The site on this bacterial DksA C4-type domain-containing protein poses a mixed chemical problem. A loop rich in glycine, threonine and other small residues offers polar backbone groups and only a modest nonpolar surface, while acidic and basic side chains lie close together around it. A binder has to replace the water on the polar groups it covers and accommodate both kinds of charge. The binder here is an antibody Fv.

Target sequence: MSDISTTDPIDERAEAELLRTELDEVEAALARLDDGTYGTCRVCGATIPDAVLEQRPQAGLCGDHQG

Starting design: VH: QVQLQQSAAELARPGASVKMSCKASGYTFTNYPMHWIKQRPGQGLEWIGYINADYGVTEYNQKFRDKTTLTADKSSSTAYMQLSSLTSEDSAVYYCARPNFSDNSDSYWGQGTLVTVSA VL: QAVVTQESALTTSPGETVTLTCRSSTGAEALYNDANWVQEKPDHLFTGLIGGKLKRAPGVPARFSGSLIGDKAALTITGAQTEDEAIYFCALLYKSRLVFGGGTKLTVL

Here is the predicted structure of the unmutated complex.
Amino acid sequence: MSDISTTDPIDERAEAELLRTELDEVEAALARLDDGTYGTCRVCGATIPDAVLEQRPQAGLCGDHQG
Amino acid sequence: QVQLQQSAAELARPGASVKMSCKASGYTFTNYPMHWIKQRPGQGLEWIGYINADYGVTEYNQKFRDKTTLTADKSSSTAYMQLSSLTSEDSAVYYCARPNFSDNSDSYWGQGTLVTVSA
Amino acid sequence: QAVVTQESALTTSPGETVTLTCRSSTGAEALYNDANWVQEKPDHLFTGLIGGKLKRAPGVPARFSGSLIGDKAALTITGAQTEDEAIYFCALLYKSRLVFGGGTKLTVL
């Protein structure tokens, strides 16, 4: 939250949910580093493209399994 | 050390069903899908499908969709494959395998379960 | 539906360098990222040799290496040994399906 100005309460809730979701993805990616599965799809095991990981290092699903 | 221990050979009659197991140890069972592969003499290797026990996802080769059922028990780190309506074409060795496409590159195969279907 | 193609048989001699190839209808990028090389020895003994990005699996002898040669994945055995006589399968994970080649029977005489 770089802006401390008051916004619509709905906007603040939506922003908080987005941050929580991103944190969850980062935590999952850190767990995958620990268990040796980083860089592969959690569903099928296929390699996640380097271009995707460059933009989203926390990515855990291949294109076939992105929701 | 990673091991995939498969159940003993099966002898069955046509029309019966068999269920075999693959117990994984030495790694976190839920982190990888478990694959099943059929080998008949002269036909090489045929992929049957996989199960991801964590996500509850199965994927089947269409050829085997009506023949096979893949399940898993996370608490015992064991994957199962059931073959139904057995015919002589189902006589083969069946493997479980855990491939790895990450930088680690390790992959492991079970020792195989021989299924013999005879009248 | 991907098709994976391998030589059916190759013959080499101890100390020689031999290269097995694997071609896919899906192209070379898929082979680089998501192909494995697996060795089958007598009594149904399967050993993973080369994994993703054509990297040698831990504990596999250094004489085995994976590479791309043109549009094909290649398994090279530098200084083949008699115990390398085996069947070698290329396996590709593509669109959530694992596809095997027909296997290459390597004879070492």

All structures and outcomes below are computed predictions, plausible but unverified by measurement. Binder residues carry HC or LC for the heavy or light chain, and unprefixed residues belong to the target. Numbering is sequential along each chain.

At the start, HC Pro33, HC Tyr50 and the second heavy-chain loop gather around Arg42, Val43 and Cys44. The first and third heavy-chain loops reach Asp35 through Thr37. The light chain covers Gly45 through Thr47, and LC Lys53 forms a salt bridge with Asp50. Each variant is made from the best design so far, the incumbent, and compared with it.

If LC Asn33Ser with LC Leu93Arg is tested, it should come out behind the incumbent. LC Asn33 rests against Thr47 and hydrogen-bonds to it through its own backbone, while LC Leu93 covers Gly45 and Ala46. The variant cannot be placed reliably, so its contacts are unknown. A charge over that small nonpolar patch is a plausible cost, but the changes are not separated.

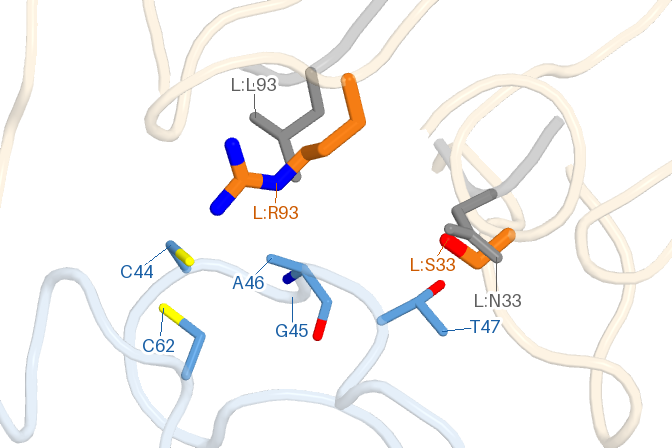
LC Leu93Arg and LC Asn33Ser near Gly45, Ala46 and Thr47, with old side chains in gray, new ones in orange and target residues in blue. Here and below, any dashes link polar atoms that lie close in one sampled model; only those that persist from model to model count as bonds in the text.

Against the target, HC Tyr50Arg with LC Ser96Ile is predicted to make a far worse binder. HC Tyr50 lies against Cys44, and LC Ser96 only grazes Cys44, Asp64 and His65. No dependable bound structure emerges. Arginine may be a poor substitute for a ring against cysteine, or the branched isoleucine may crowd the edge of the site.

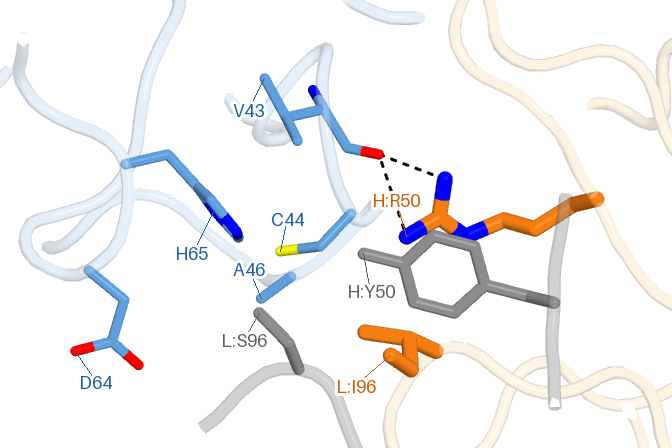
HC Tyr50Arg and LC Ser96Ile near Val43, Cys44, Asp64 and His65.

The next variant carries HC Tyr50Leu and LC Asn33Lys, and the computed verdict is destabilizing for binding. It replaces the ring on Cys44 and the amide beside Thr47, and its binding geometry is uncertain. Leucine may lack the reach of tyrosine, although the new lysine could equally be responsible.

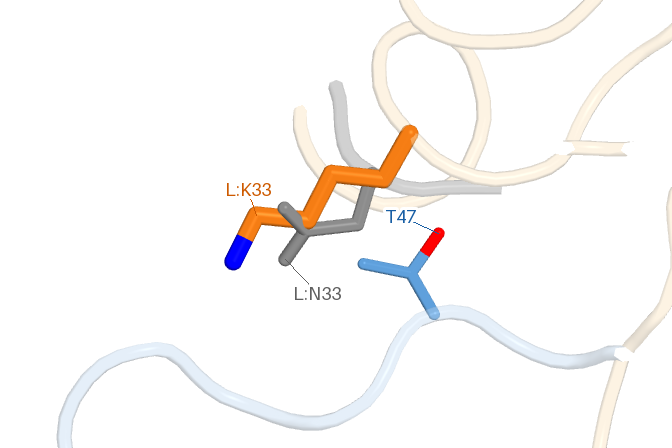
LC Asn33Lys beside Thr47.

The mutant with HC Asn52Gln and HC Tyr55Phe is expected to bind the target more avidly than the incumbent. HC Gln52 keeps the hydrogen bond to the Arg42 backbone, gives up the one to Val43, and lies against both residues. HC Phe55 retains the packing on Arg42 and Val43 and also reaches Leu61. Elsewhere, HC Asn31 moves from Asp35 to Arg32, HC Tyr27 meets Asp35, and light-chain packing on Thr47 falls away. A longer amide and a ring without its hydroxyl plausibly cover the nonpolar patch better. Both changes are carried forward.

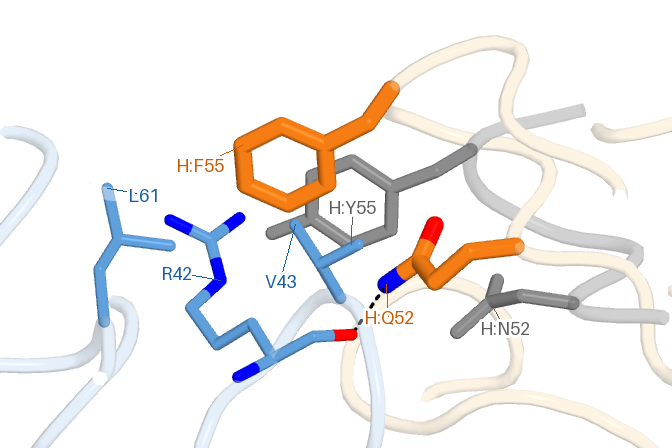
HC Asn52Gln and HC Tyr55Phe with Arg42, Val43 and Leu61.

Consider HC Ser105Val with LC Ser96Asp. Relative to the incumbent, the predicted affinity is lowered. HC Val105 touches Gly36, where serine had no lasting contact, and LC Asp96 remains at the fringe of Cys44 and His65. The third heavy-chain loop gains hydrogen bonds to Tyr38 and Thr47, but HC Asn100 loses its packing on Thr37 and HC Ser102 its bond to Gly36. The new contacts apparently do not repay the old ones.

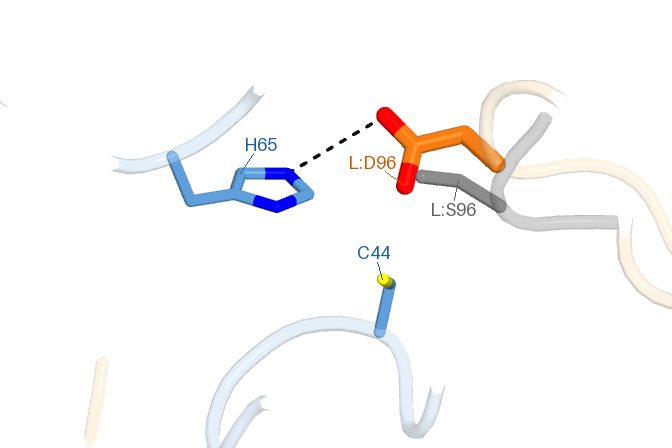
LC Ser96Asp near Cys44 and His65.

If LC Asn33Phe is tested, it should come out about level with the incumbent. The hydrogen bond to Thr47 comes from the binder's backbone and survives the swap. The ring adds packing on Thr47 without an evident benefit, so the incumbent keeps its asparagine.

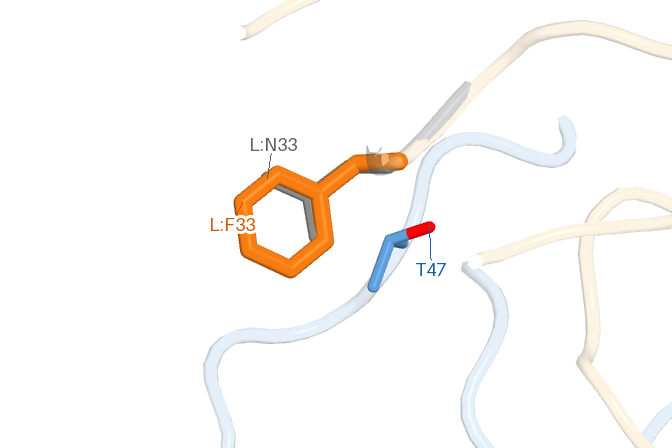
LC Asn33Phe beside Thr47.

Against the target, HC Tyr32Arg with HC Phe55Gly makes for a much worse binder in the model. HC Tyr32 touches Thr37 and Gly45 and hydrogen-bonds to the Gly45 backbone, while HC Phe55 spans Arg42, Val43 and Leu61. The variant has no trustworthy placement. Glycine removes the ring entirely, and the new arginine may be repelled by the target's Arg32 and Arg42; either could matter.

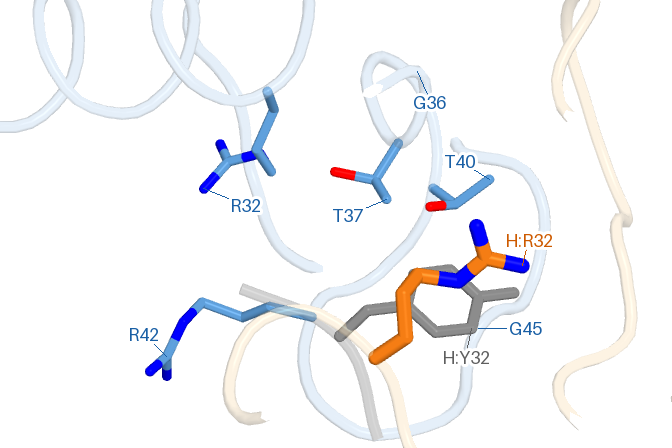
HC Tyr32Arg among the target's Arg32, Thr37, Arg42 and Gly45.

For HC Tyr27Phe with HC Val57Asn, the predicted verdict is destabilizing for binding. HC Phe27 does not hold the contact that tyrosine made with Asp35. HC Asn57 still meets Val43, but sets a polar amide against a hydrocarbon side chain, probably a poorer match than valine. HC Tyr32 also lets go of Gly45, and HC Arg98 of Thr37.

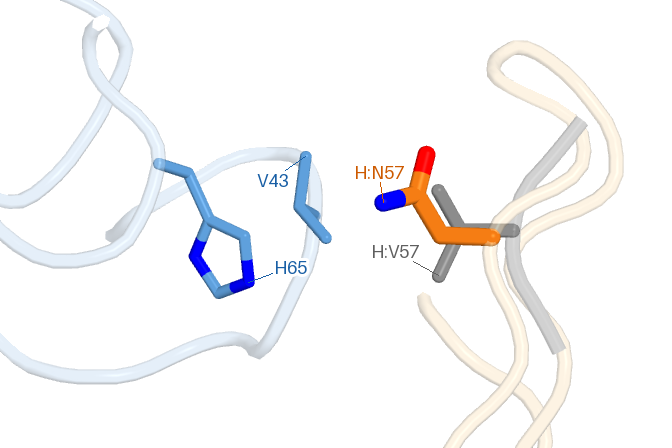
HC Val57Asn near Val43 and His65.

The mutant with HC Ser105Thr and LC Asp34Glu is expected to bind far less avidly than the incumbent. Neither residue at HC 105 holds a contact. LC Asp34 hydrogen-bonds to both the backbone and the side chain of Thr47, whereas glutamate keeps only the backbone bond and leans on Ala46. Its extra methylene may spoil the paired geometry. Although HC Phe101 gains contacts, HC Asn100 and HC Ser102 both lose their bonds to Gly36.

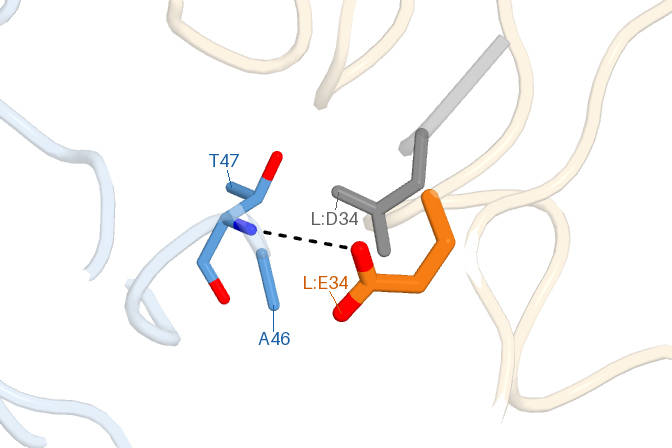
LC Asp34Glu with Ala46 and Thr47.

Consider HC Tyr32Asp. Relative to the incumbent, the modelled affinity is raised. Aspartate gives up the tyrosine's contacts with Gly45, stays against Thr37, and adds a hydrogen bond to Thr37 and a salt bridge to the target's Arg32. The backbones of HC Thr28 and HC Thr30 also gain bonds to Asp35 and Arg42, respectively. These gains seem to outweigh the repulsion from nearby Asp35. This single change is carried forward.

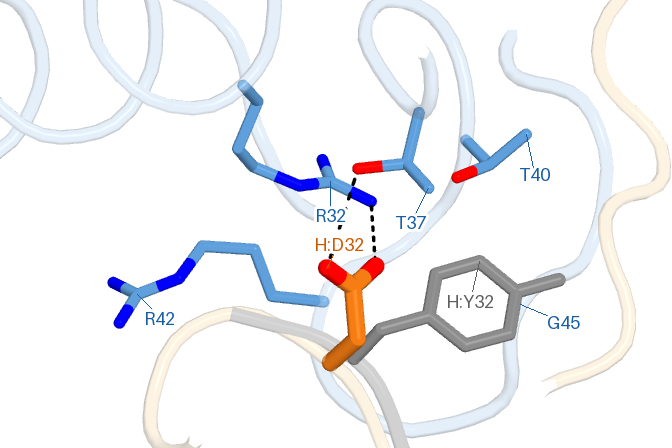
HC Tyr32Asp among the target's Arg32, Thr37, Arg42 and Gly45.

If HC Asn100Ala with LC Leu93Asn is tested, it should come out far behind the incumbent. HC Asn100 hydrogen-bonds to the Gly36 backbone and rests on Thr37, and LC Leu93 covers Gly45 and Ala46. The pair removes an amide from a polar contact and adds one at a nonpolar contact. Both look unfavorable, but there is no reliable complex in which to check.

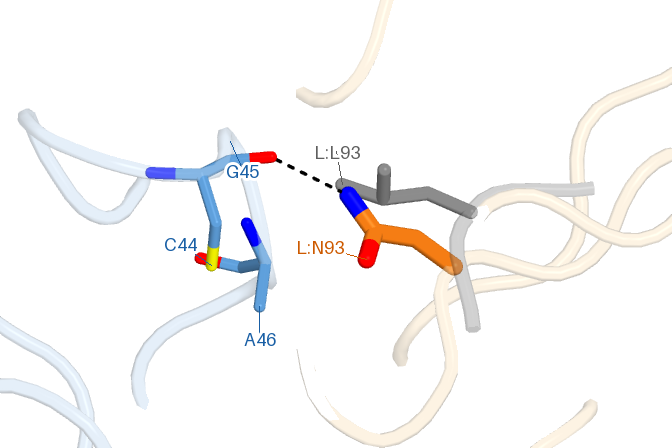
LC Leu93Asn near Cys44, Gly45 and Ala46.

Against the target, HC Thr28Asn with HC Phe55Tyr is computed to make a far worse binder. The restored tyrosine keeps the packing of phenylalanine and even adds a hydrogen bond to Arg42, so its own contacts do not explain the result. HC Asn28 loses the backbone bond to Asp35, and its neighbors lose packing on Asp35 and backbone bonds to Arg32 and Arg42. HC Asn31 regains Asp35, but a disturbed first heavy-chain loop is a plausible cause.

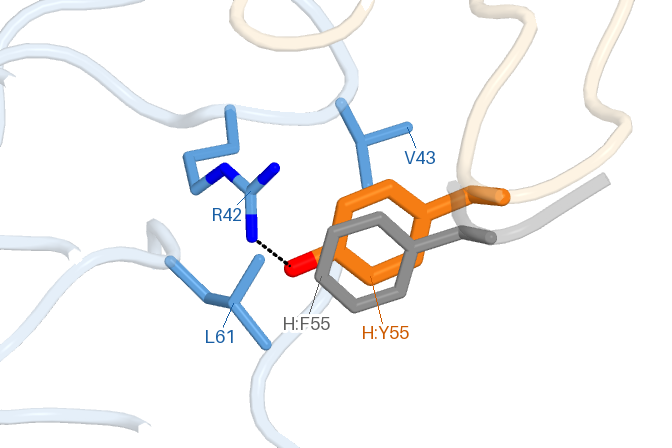
HC Phe55Tyr with Arg42, Val43 and Leu61.

Here the changes are HC Pro33Ile and HC Ser102Lys, and the modelled verdict is strongly destabilizing for binding. HC Pro33 sits on Val43 and Cys44, and HC Ser102 bonds to the Gly36 backbone. How the variant would sit is unresolved. Losing proline may loosen its loop, and lysine may be too long for the close approach that serine makes.

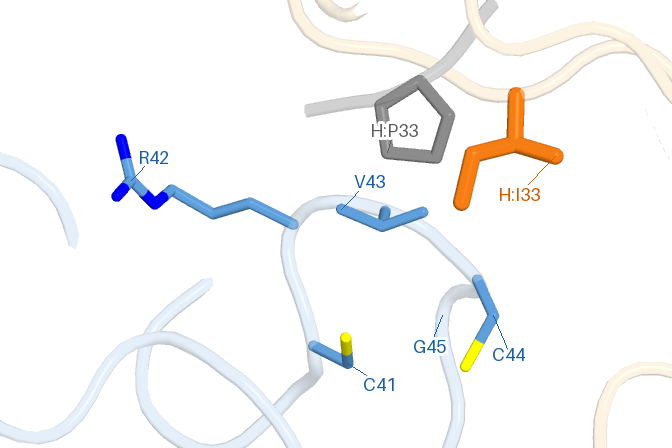
HC Pro33Ile beside the target segment from Cys41 to Gly45.

The HC Phe55Asp mutant is predicted to bind far less avidly than the incumbent. An acid might seem a natural partner for Arg42, yet no convincing complex forms. The ring it replaces also covers Val43 and Leu61, where a carboxylate would be poorly solvated. Because the change is made alone, it argues that this position needs nonpolar surface more than complementary charge.

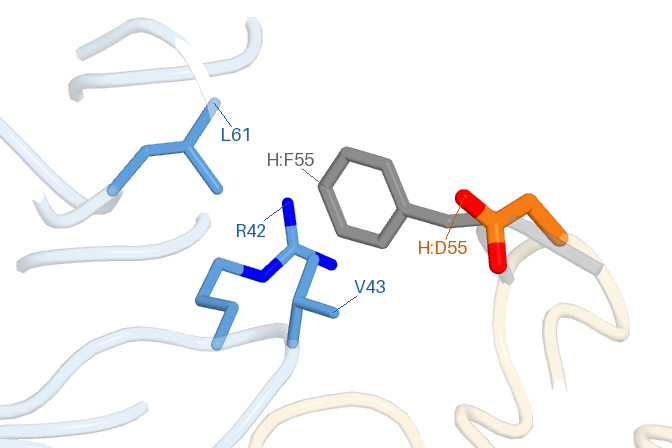
HC Phe55Asp laid onto the earlier design's pose, with Arg42, Val43 and Leu61.

Consider HC Phe101Val with LC Ser96Asn. The computed affinity falls well below that of the incumbent. HC Phe101 bonds through its backbone to Thr47, and valine loses that contact, perhaps because a branched side chain alters the loop's shape. LC Asn96, like serine, only brushes Cys44 and His65. New contacts appear at Asp35, Gly36 and Ala46, but HC Asn100 releases Gly36 and Thr37, and HC Asn31 loses its bond to Arg32.

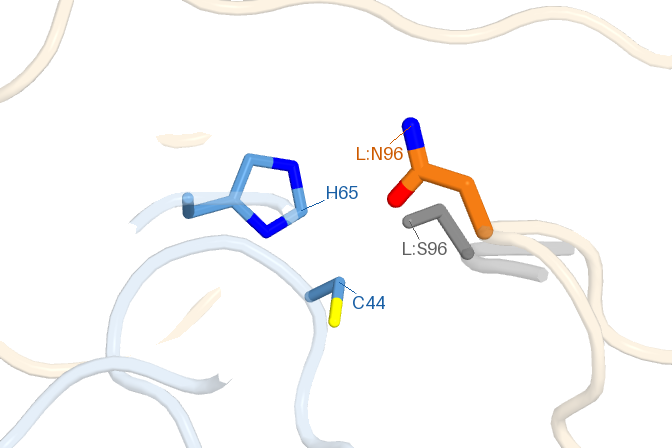
LC Ser96Asn near Cys44 and His65.

If HC Asn100Ala is tested alone, it should come out far behind the incumbent. Alanine keeps neither the hydrogen bond to Gly36 nor the packing on Thr37, and HC Asn104 also leaves Gly36. A new bond from HC Arg98 to the Asp35 backbone evidently does not compensate. This change is thus damaging without LC Leu93Asn, whose own effect remains unknown.

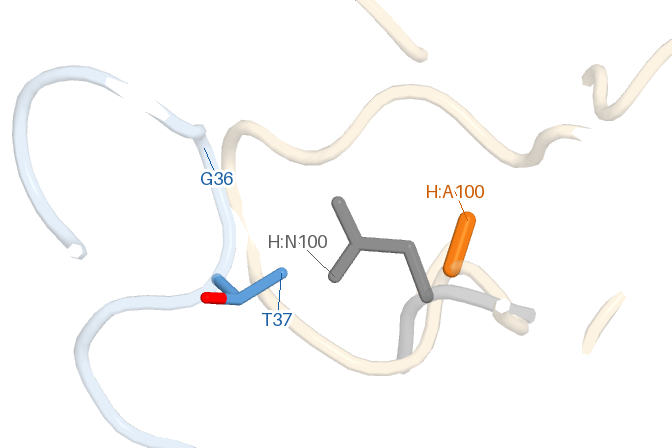
HC Asn100Ala with Gly36 and Thr37.

Against the target, LC Leu93Trp with LC Ser96Arg is expected to make a much worse binder. Tryptophan covers Cys44 and Ala46 in place of Gly45 and Ala46, while arginine reaches Asp64 and bonds to its backbone. The heavy chain gains contacts at Cys44, Gly45 and His65, but HC Tyr27 and HC Thr28 lose Asp35, and HC Thr30 loses Arg42. The added bulk may tilt the antibody, improving contact on one side at the expense of the other.

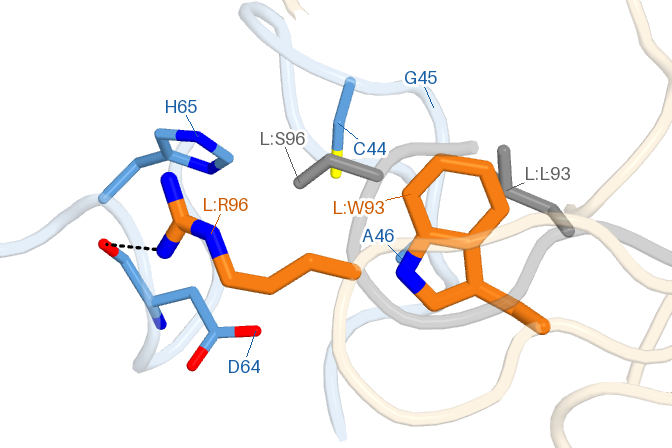
LC Leu93Trp and LC Ser96Arg near Cys44, Ala46, Asp64 and His65.

For HC Asp54Trp with HC Ser105Gly, the predicted verdict is stabilizing for binding. HC Trp54 trades the salt bridge with Arg42 for packing against Asp24 on a helix. HC Gly105 just skims Gly36, where serine had no persistent contact, and HC Thr30 loses its bond to Arg42. A broad indole may be worth more than a salt bridge that competes with water, or glycine may relax the third heavy-chain loop. Neither change is isolated, and both are carried forward.

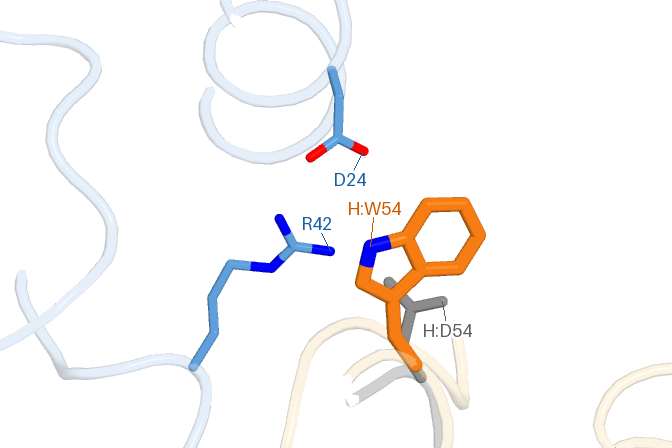
HC Asp54Trp with Asp24 and Arg42.

This design is the best overall, carrying HC Tyr32Asp, HC Asn52Gln, HC Asp54Trp, HC Tyr55Phe and HC Ser105Gly with an unchanged light chain. It is predicted to be far better than the start, although its interface is modelled with only moderate confidence.

Final design: VH: QVQLQQSAAELARPGASVKMSCKASGYTFTNDPMHWIKQRPGQGLEWIGYIQAWFGVTEYNQKFRDKTTLTADKSSSTAYMQLSSLTSEDSAVYYCARPNFSDNGDSYWGQGTLVTVSA VL: QAVVTQESALTTSPGETVTLTCRSSTGAEALYNDANWVQEKPDHLFTGLIGGKLKRAPGVPARFSGSLIGDKAALTITGAQTEDEAIYFCALLYKSRLVFGGGTKLTVL

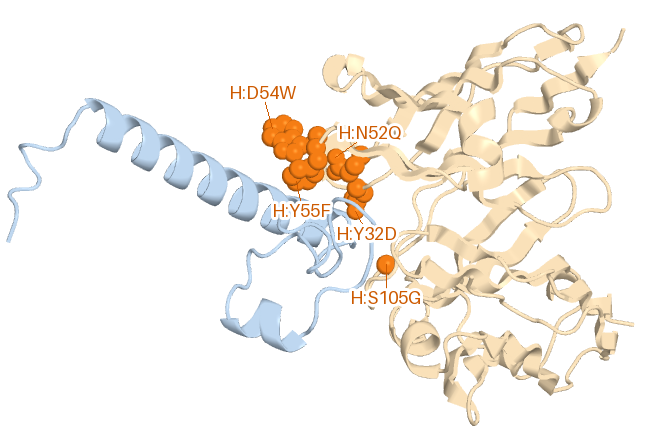
The whole final complex, with the target in pale blue, the binder in pale orange and side chains that differ from the start as orange spheres.

The predictions favor nonpolar cover over Arg42, Val43, Cys44 and Leu61. That means phenylalanine at HC 55, supported by HC Pro33, HC Tyr50 and HC Val57, with HC Gln52 bonding to the target backbone. Along the polar stretch they favor short hydrogen-bonding side chains: aspartate at HC 32 for Arg32 and Thr37, asparagine at HC 100 and serine at HC 102 for the Gly36 backbone, and aspartate at LC 34 for Thr47. Leucine at LC 93 suits Gly45 and Ala46, and HC Trp54 and HC Gly105 are favored as a pair. The evidence is clearest at HC 32, HC 55 and HC 100, where single changes shift the outcome.

The predictions disfavor an acid at HC 55 and removal of the amide at HC 100. Less directly, they disfavor charge, polarity or extra bulk at LC 93, and no variant replacing LC Ser96 improves the design. They also caution against chasing added contacts, which repeatedly fail to help when the first or third heavy-chain loop loosens its hold on Asp35, Gly36 and Thr37.